# Nanobody design against a DUF86 domain-containing protein from Phaeodactylibacter sp.

Target: MSARPDDRERFIHIIEAIDRIKRFTGEMDFEAFSKDEVVQFAIIKNFEIIGEAAYHLTDEVREANPQVEWKKIMAFRHILVHDYYKINLEIVWKARKNKIDELRKQIKEILAENQ

Starting nanobody, numbered sequentially along its chain: EVQLLESGGGLVQAGDSLRLSCAASGRTNDIVLMGWFRQAPGKEREFVAAIFGWADYPYYADSVKGRFTISRDNAKNTVYLQMNSLKPEDTAIYYCAAGVDPDVSLLRRERKYDYWGQGTQVTVSS

Predicted starting complex, target first:
């Protein structure tokens, strides 16, 4: 399925943000990540971009692709902001390690549908 | 709208392990929180464990930390509670619950959970 132009742009934004998160963290482990505030800020910003792009997708596109955890992805930003005086770096790292690759694959599959 | 079906309860001996399952069906897209509560005879229902958010971050009651593990299978909308080193004190009806409120505060409270299963009995004999 081909999304509307605005939805397609949002999908591209999600993929780009994922790729930045992967590039900025490189081969770090959690110990290295926990000591690098610049990387922490950079990937938190990109998680916010992912959530915001998902929020601005049309309801029709999100409903057509229920394999993507849209509500959880959009809500992830609220978890980070709500805990403002001490961001839980374990939550951020767990999303980086366990969730962004699957999301990237899902978004790429949605973009590839043209027929 | 959301239905939760627990399974895996039973009678075991102290020290044994047991794995509970909770399958969610219906309009599950809004669920951001799934957890387990338990109620022993004559006691209030108490929080056991929860799995929260996109990162599947786990939370545990102090009484089960280190012995119980909560996990989620995204492909099947199923949450598991692996219960190791069971004690007679773990005897209870175990309830699966699910919530839609993305605010993590008070996730140990029953009012955060909008949907509840029927419960499954776990009995641990001495």
């Amino acid at each position: 399925m081909s999304a509307r132009p605005d939805d397609r742009e949002r999908f591209i934004h999600i993929i780009e943000a994922i790729d930045r998160i992967k590039r900025f963290t490189g081969e770090m482990d959690f110990e290295a990540f926990s000591k690098d505030e610049v990387v922490q800020f950079a990937i938190i910003k990109n998680f916010e971009i992912i959530g915001e792009a998902a929020y601005h997708l049309t309801d029709e596109v999100r409903e057509a692709n229920p394999q993507v955890e849209w509500k959880k992805i959009m809500a992830f930003r609220h978890i980070l902001v709500h805990d403002y005086y001490k961001i839980n770096l374990e939550i951020v790292w767990k999303a980086r390690k366990n969730k962004i690759d699957e999301l990237r694959k899902q978004i790429k599959e949605i973009l590839a549908e043209n027929q | 709208e959301v239905q939760l079906l627990e399974s895996g309860g039973g009678l075991v001996q102290a020290g044994d392990s047991l794995r509970l399952s909770c399958a969610a069906s219906g309009r599950t897209n809004d669920i951001v929180l799934m957890g387990w509560f338990r109620q022993a005879p004559g006691k209030e229902r108490e929080f056991v464990a929860a799995i929260f958010g996109w990162a599947d971050y786990p939370y545990y009651a102090d009484s089960v930390k280190g012995r119980f593990t909560i996990s989620r299978d995204n492909a099947k909308n199923t949450v598991y509670l692996q219960m190791n080193s069971l004690k007679p004190e773990d005897t209870a009806i175990y309830y699966c619950a699910a919530g839609v409120d993305p605010d993590v505060s008070l996730l140990r409270r029953e009012r955060k959970y909008d949907y509840w299963g029927q419960g499954t009995q776990v009995t641990v004999s001495s």

Every structure and binding effect described here is computed, not measured.

## Design 1: p.Asp30Pro

Problem: What does p.Asp30Pro in the binder's CDR1 do to the starting design, our first template?

Solution: It is predicted to diminish binding, so the template stays. Asp30 forms a salt bridge with target Lys71, which uncharged proline only grazes. A new hydrogen bond from binder Asn74 to target Glu69 apparently cannot compensate.

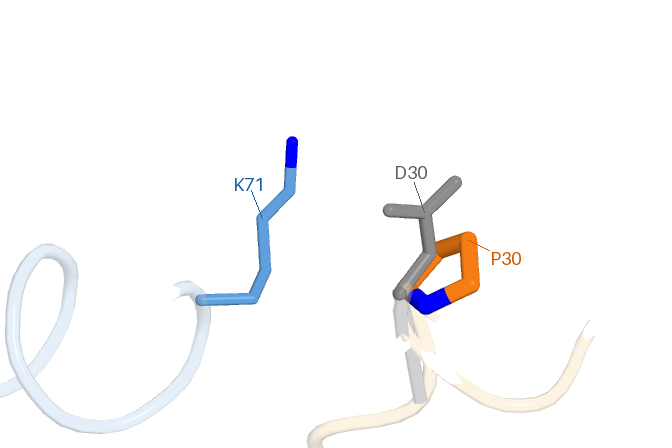
The p.Asp30Pro site, with the old side chain gray, the new one orange and target Lys71 blue. Each close-up shows one of several predicted models, with close polar atoms joined by dashes; the description keeps to bonds found in a majority of the models.

## Design 2: p.Trp54Asp

Problem: How does p.Trp54Asp in CDR2 fare?

Solution: It ranks far lower and is dropped. Trp54 lies against target Phe47, Glu69, Lys72, Ile73, Phe76, Ala95, Lys99 and Leu103. With aspartate, the model finds no reliable binding position, probably because a small, charged group cannot cover this largely hydrophobic patch.

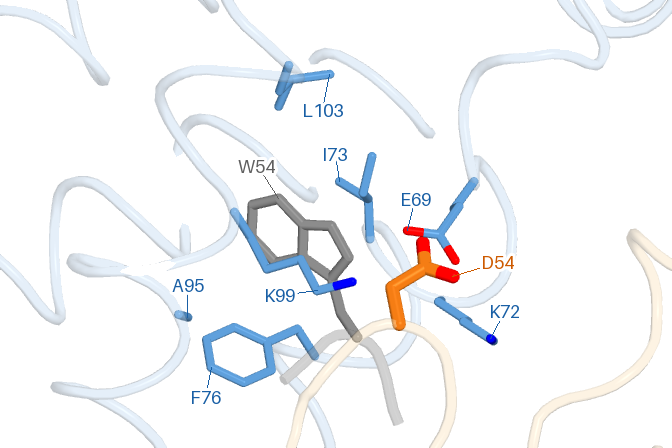
The p.Trp54Asp variant laid onto the template's pose, near target Ile73, Phe76 and Ala95.

## Design 3: p.Ala55Val

Problem: What follows from p.Ala55Val in CDR2?

Solution: Predicted affinity rises sharply, making this the template. Alanine reaches only target Ala95, while valine adds Phe76, Ile91 and Lys94. Binder Phe52 also gains target Ala75 and Phe76. Fuller hydrophobic packing seems to outweigh losing the binder's Asp56 salt bridge to target Lys99 and its Tyr57 hydrogen bond to target Glu90.

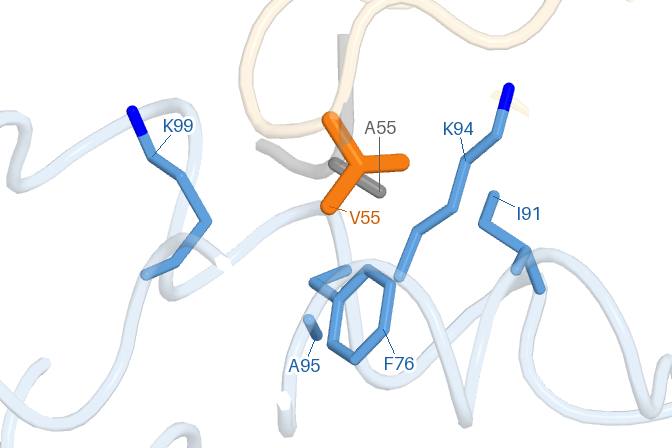
The p.Ala55Val site with target Phe76, Ile91, Lys94 and Ala95.

## Design 4: p.Phe52Leu

Problem: How does p.Phe52Leu in CDR2 compare?

Solution: Predicted binding is essentially unchanged, and the template stays. Phenylalanine rests on target Ala75, Phe76 and Ile79, and the smaller leucine keeps only Ile79. The ring's extra reach appears dispensable in this template.

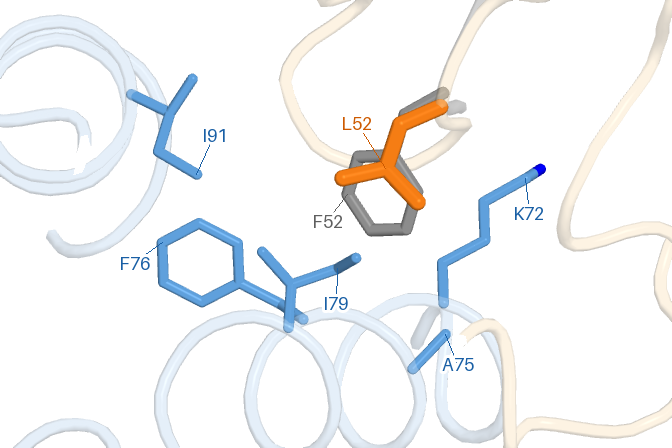
The p.Phe52Leu site with target Ala75, Phe76 and Ile79.

## Design 5: p.Phe52Thr

Problem: What about p.Phe52Thr at the same position?

Solution: It ranks about level and is not adopted. Small, polar threonine gives up the ring's packing and only brushes target Ile79. Binder Trp54 gains contact with target Leu103 but loses a hydrogen bond to Glu69. The contacts do not explain why this costs so little.

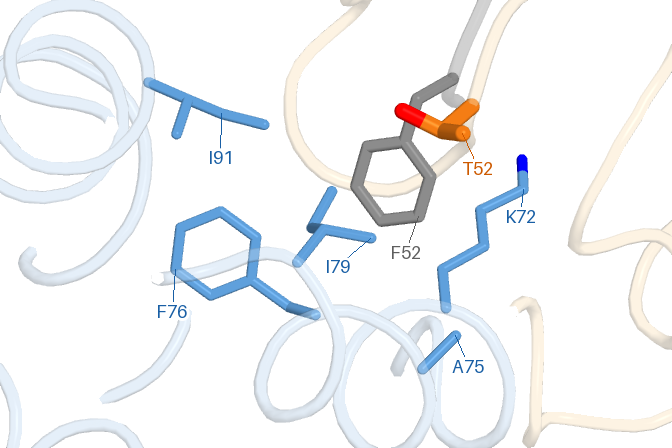
The p.Phe52Thr site with target Ala75, Phe76 and Ile79.

## Design 6: p.Asp30Lys

Problem: What is the effect of p.Asp30Lys in CDR1?

Solution: The design is less likely to bind, by the model, and is set aside. The salt bridge to target Lys71 gives way to a glancing contact between like charges. As with proline, losing that pairing may explain the decline.

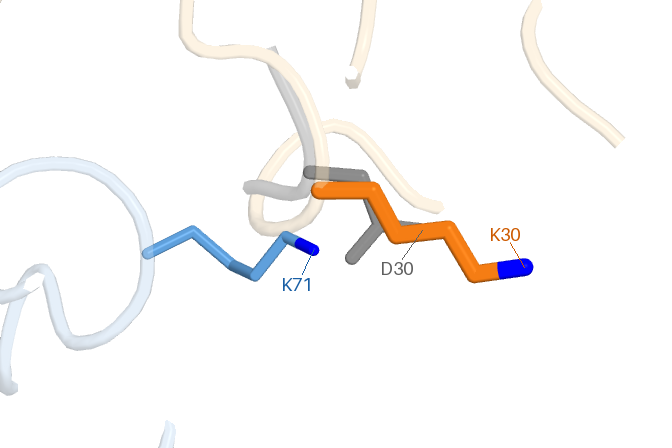
The p.Asp30Lys site with target Lys71.

## Design 7: p.Tyr57Leu

Problem: How does p.Tyr57Leu in CDR2 change the prediction?

Solution: Predicted binding is improved, and this becomes the template. Tyrosine lies against target Asn88, Glu90 and Ile91, whereas leucine meets Ile79 and Ile91, plausibly a better hydrophobic match. CDR1 contacts change too: binder Asn29 and Ile31 gain backbone hydrogen bonds to target Lys72, Arg27 pairs with target Glu63, and Asp30 loses its salt bridge.

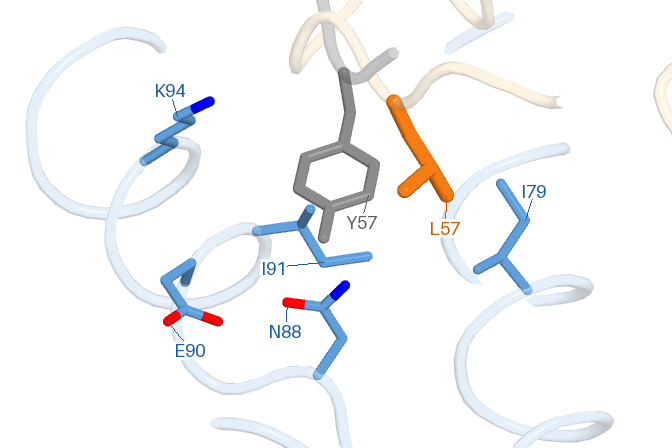
The p.Tyr57Leu site with target Ile79, Asn88, Glu90 and Ile91.

## Design 8: p.Phe52Val/p.Tyr59Phe

Problem: What do the CDR2 mutations p.Phe52Val/p.Tyr59Phe do together?

Solution: Predicted affinity falls, so neither is kept. Phe52 now covers target Lys72, Ala75, Phe76 and Ile79, but valine reaches only Ile79. Position 59 loses its faint touch on that residue, and binder Asn29 loses its bond to target Lys72. Thinner packing may be responsible, though neither mutation is isolated.

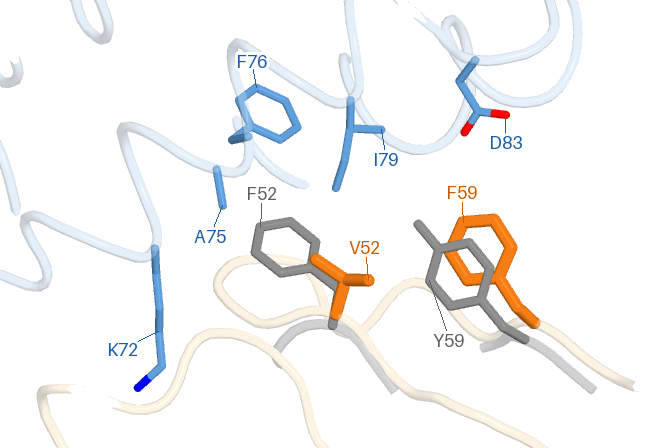
The p.Phe52Val/p.Tyr59Phe sites with target Lys72, Ala75, Phe76 and Ile79.

## Design 9: p.Phe52Leu/p.Leu57Phe

Problem: Where does the CDR2 pair p.Phe52Leu/p.Leu57Phe rank?

Solution: It ranks far lower, leaving the template in place. Leu52 merely skims target Phe76 and Ile79. Phe57 trades Ile79 for Asn88, Glu90 and Lys94, much like the earlier tyrosine, and binder Asn29 loses its hydrogen bonds. Loosening both holds on Ile79 may be what hurts.

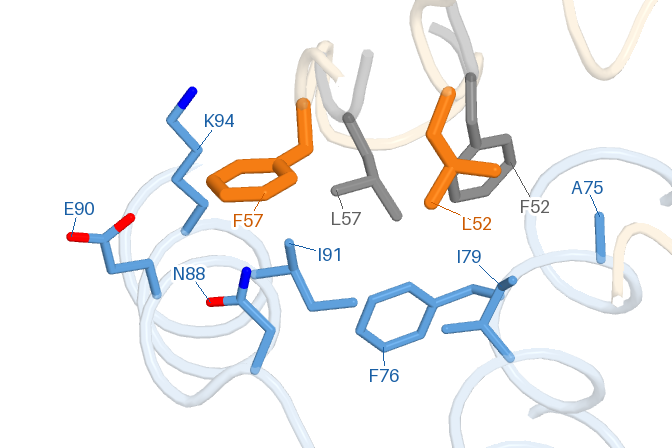
The p.Phe52Leu/p.Leu57Phe sites with target Phe76, Ile79, Asn88 and Ile91.

## Design 10: p.Phe52Met/p.Leu57Val

Problem: And p.Phe52Met/p.Leu57Val at those positions?

Solution: The pair is predicted to diminish binding greatly and is discarded. Methionine retains only target Ile79, and the shorter valine only Ile91. Binder Asn29 and Ile31 lose their backbone bonds to target Lys72. Hydrophobic character alone seems insufficient without the reach.

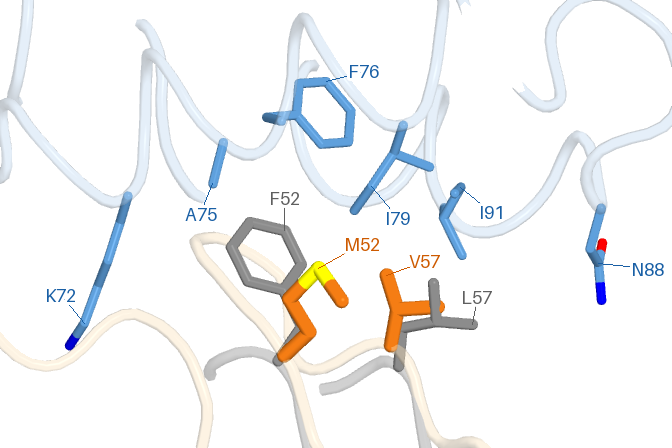
The p.Phe52Met/p.Leu57Val sites with target Phe76, Ile79 and Ile91.

## Design 11: p.Trp54Tyr

Problem: What happens with p.Trp54Tyr in CDR2?

Solution: Predicted affinity holds steady, and the template keeps tryptophan. Tyrosine gives up target Ala95 and the hydrogen bond to Glu69, yet rests against Glu69, Lys72, Ile73, Phe76 and Lys99. Another broad aromatic ring apparently serves where aspartate does not.

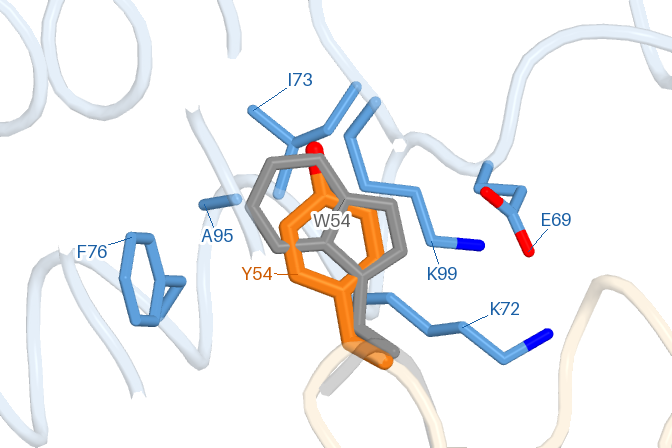
The p.Trp54Tyr site with target Glu69, Lys72, Ile73, Phe76 and Lys99.

## Design 12: p.Val104Thr

Problem: How does p.Val104Thr in CDR3 fare?

Solution: It ranks about the same and is not carried forward. Valine packs against target Ile79, while threonine, similar in shape but polar, lightly touches Ala75 and Ile79. This contact seems to contribute little.

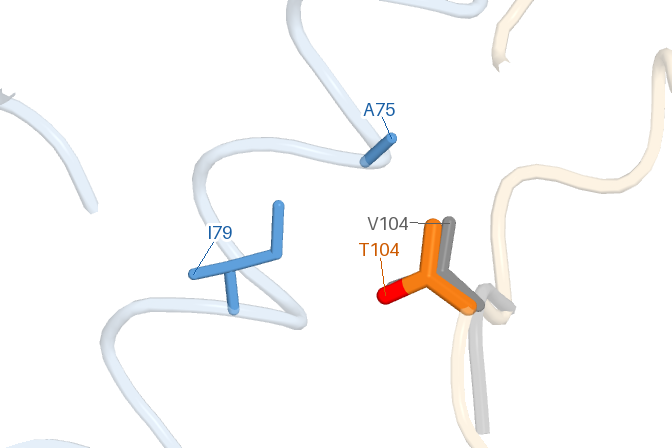
The p.Val104Thr site with target Ala75 and Ile79.

## Design 13: p.Asn29Ile/p.Val55Trp

Problem: What comes of p.Asn29Ile/p.Val55Trp in CDR1 and CDR2?

Solution: Predicted binding is greatly reduced, so the template stands. Ile29 loses asparagine's hydrogen bonds to target Lys72 and the Pro66 backbone. Trp55 keeps valine's partners and adds target Lys99, but binder Ile31 and Phe52 lose contact with target Lys72. Either the missing bonds or crowding by tryptophan could be responsible.

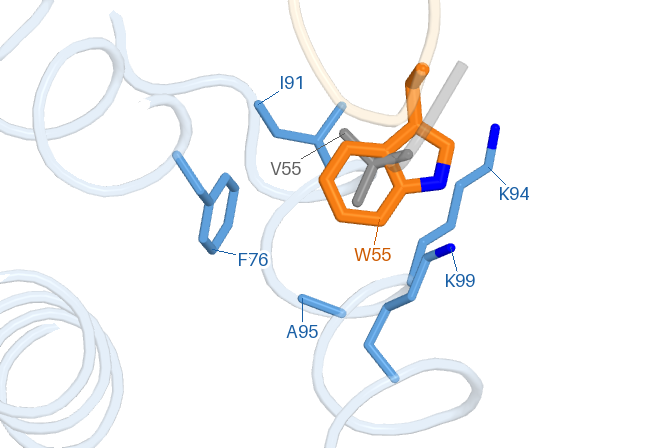
The p.Val55Trp site with target Phe76, Ile91, Lys94, Ala95 and Lys99.

## Design 14: p.Gly53Leu/p.Gly99Phe

Problem: What does p.Gly53Leu/p.Gly99Phe in CDR2 and CDR3 do?

Solution: It is predicted to boost binding, and both mutations enter the template. Neither glycine has a stable target contact. Leu53 now leans on target Lys72, whose long side chain offers a nonpolar surface, while Phe99 makes no lasting contact. Added packing or stiffer loops could help, but the credit cannot be divided.

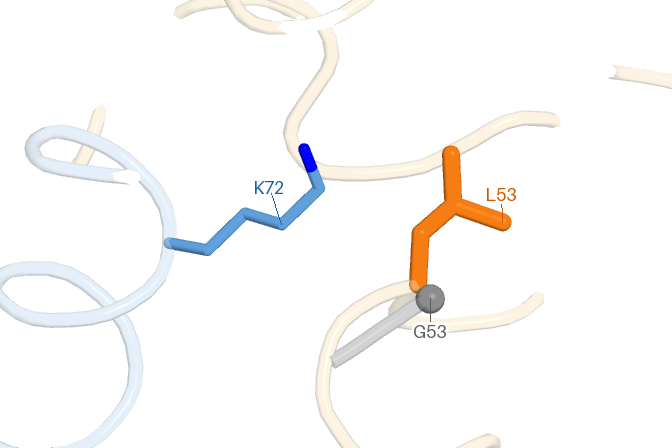
The p.Gly53Leu site with target Lys72.

## Design 15: p.Asp30Glu/p.Leu57Val

Problem: How does p.Asp30Glu/p.Leu57Val in CDR1 and CDR2 compare?

Solution: Predicted affinity falls, and the pair is dropped. Position 30 only grazes target Lys71 either way. Val57 again loses target Ile79, binder Val55 loses target Ile91, and binder Asp103 loses its hydrogen bond to target His78. The contacts point toward the shorter valine, without isolating it.

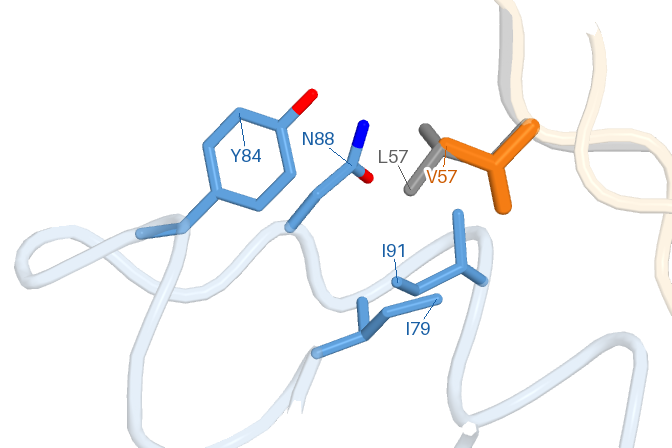
The p.Leu57Val site with target Ile79 and Ile91.

## Design 16: p.Asp30Gly

Problem: What is the effect of p.Asp30Gly in CDR1?

Solution: Predicted binding is about unchanged, so Asp30 stays. Both residues make only marginal contact with target Lys71, to which binder Val100 gains a backbone hydrogen bond. Unlike in Designs 1 and 6, there is no salt bridge to lose, which may explain the tolerance.

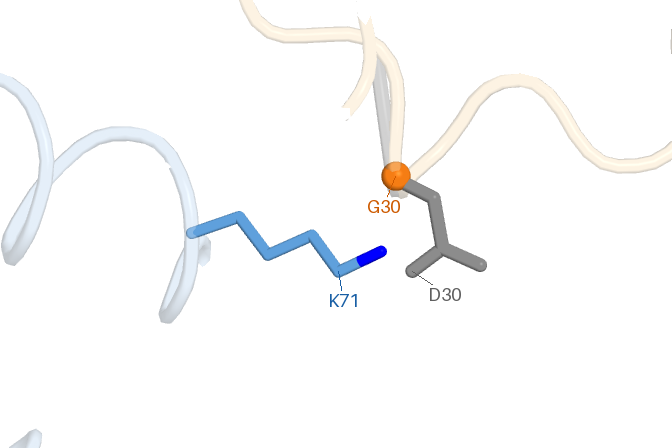
The p.Asp30Gly site with target Lys71.

## Design 17: p.Asn29Ala/p.Phe52Leu

Problem: How does p.Asn29Ala/p.Phe52Leu in CDR1 and CDR2 fare?

Solution: The design is much less likely to bind, by the model, and is not kept. Ala29 retains the backbone bond to target Lys72 but cannot make asparagine's bond to Pro66. Leu52 only brushes target Ala75 and Ile79. Leucine alone was tolerated earlier, which casts suspicion on Ala29, but that template was different.

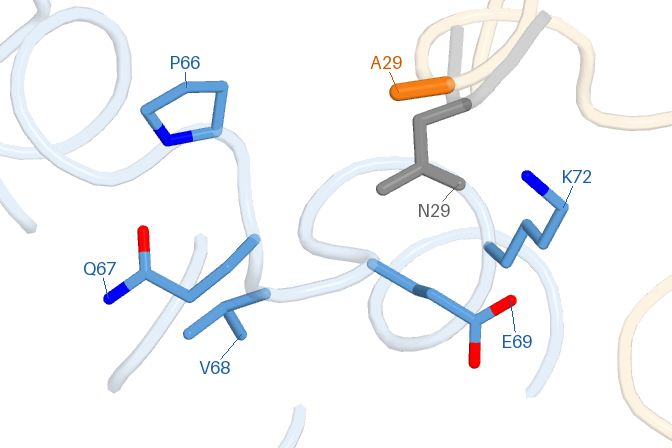
The p.Asn29Ala site with target Pro66 and Lys72.

## Design 18: p.Phe52Tyr

Problem: What follows from p.Phe52Tyr in CDR2?

Solution: It ranks level with the template, which stays. The ring still covers target Lys72, Phe76 and Ile79, and tyrosine adds hydrogen bonds to the Lys72 and Phe76 backbone. These may be offset by lost packing, on target Ala75 and between binder Val55 and target Phe76.

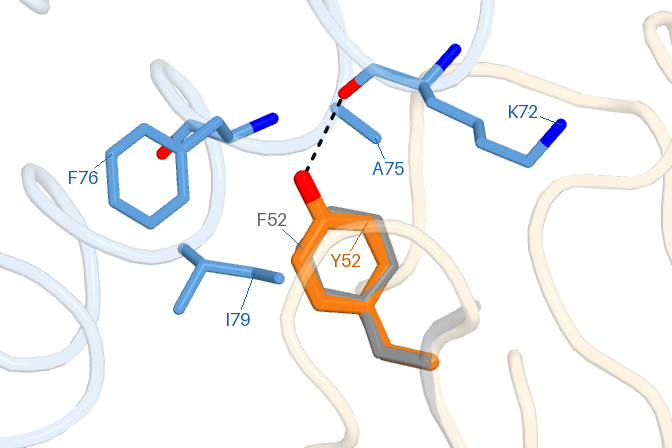
The p.Phe52Tyr site with target Lys72, Ala75, Phe76 and Ile79.

## The final design

Design 14 is the best overall, carrying p.Gly53Leu/p.Ala55Val/p.Tyr57Leu/p.Gly99Phe. It ranks far higher than the start, and its interface is predicted with confidence.

Final sequence: EVQLLESGGGLVQAGDSLRLSCAASGRTNDIVLMGWFRQAPGKEREFVAAIFLWVDLPYYADSVKGRFTISRDNAKNTVYLQMNSLKPEDTAIYYCAAFVDPDVSLLRRERKYDYWGQGTQVTVSS

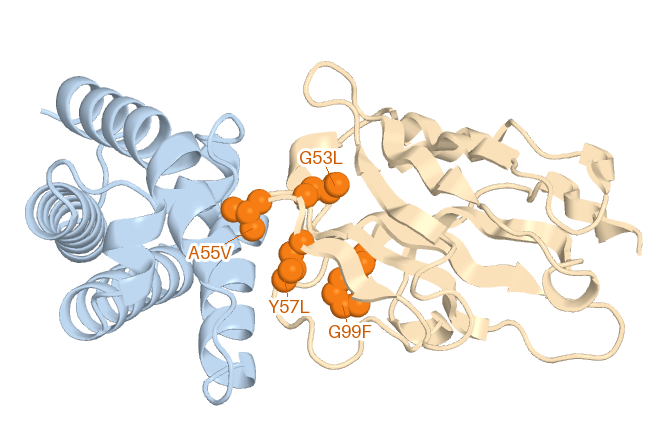
The final complex, with the target pale blue, the binder pale orange and mutated side chains as orange spheres.

## What this target wants from a binder

The predictions favor hydrophobic CDR2 side chains against the target's helices. Binder position 54 needs a broad aromatic, tryptophan or tyrosine, over target Ile73 and Phe76. Valine suits position 55, among target Phe76, Ile91, Lys94 and Ala95, and leucine suits position 57, spanning target Ile79 and Ile91. Binder Leu53 and Phe99 are favored as a pair.

At binder position 52, phenylalanine or tyrosine is the safer choice: smaller residues are tolerated alone early on, but every later pair containing one ranks lower. Binder Asn29, hydrogen-bonded to target Pro66 and Lys72, also looks worth keeping. Position 104 accepts threonine, and position 30 accepts glycine once its salt bridge is gone.

The predictions disfavor aspartate at binder position 54 and breaking an existing Asp30 salt bridge. On the weaker evidence of paired mutations, they also advise against tryptophan at 55, valine or phenylalanine at 57, and nonpolar replacements for Asn29.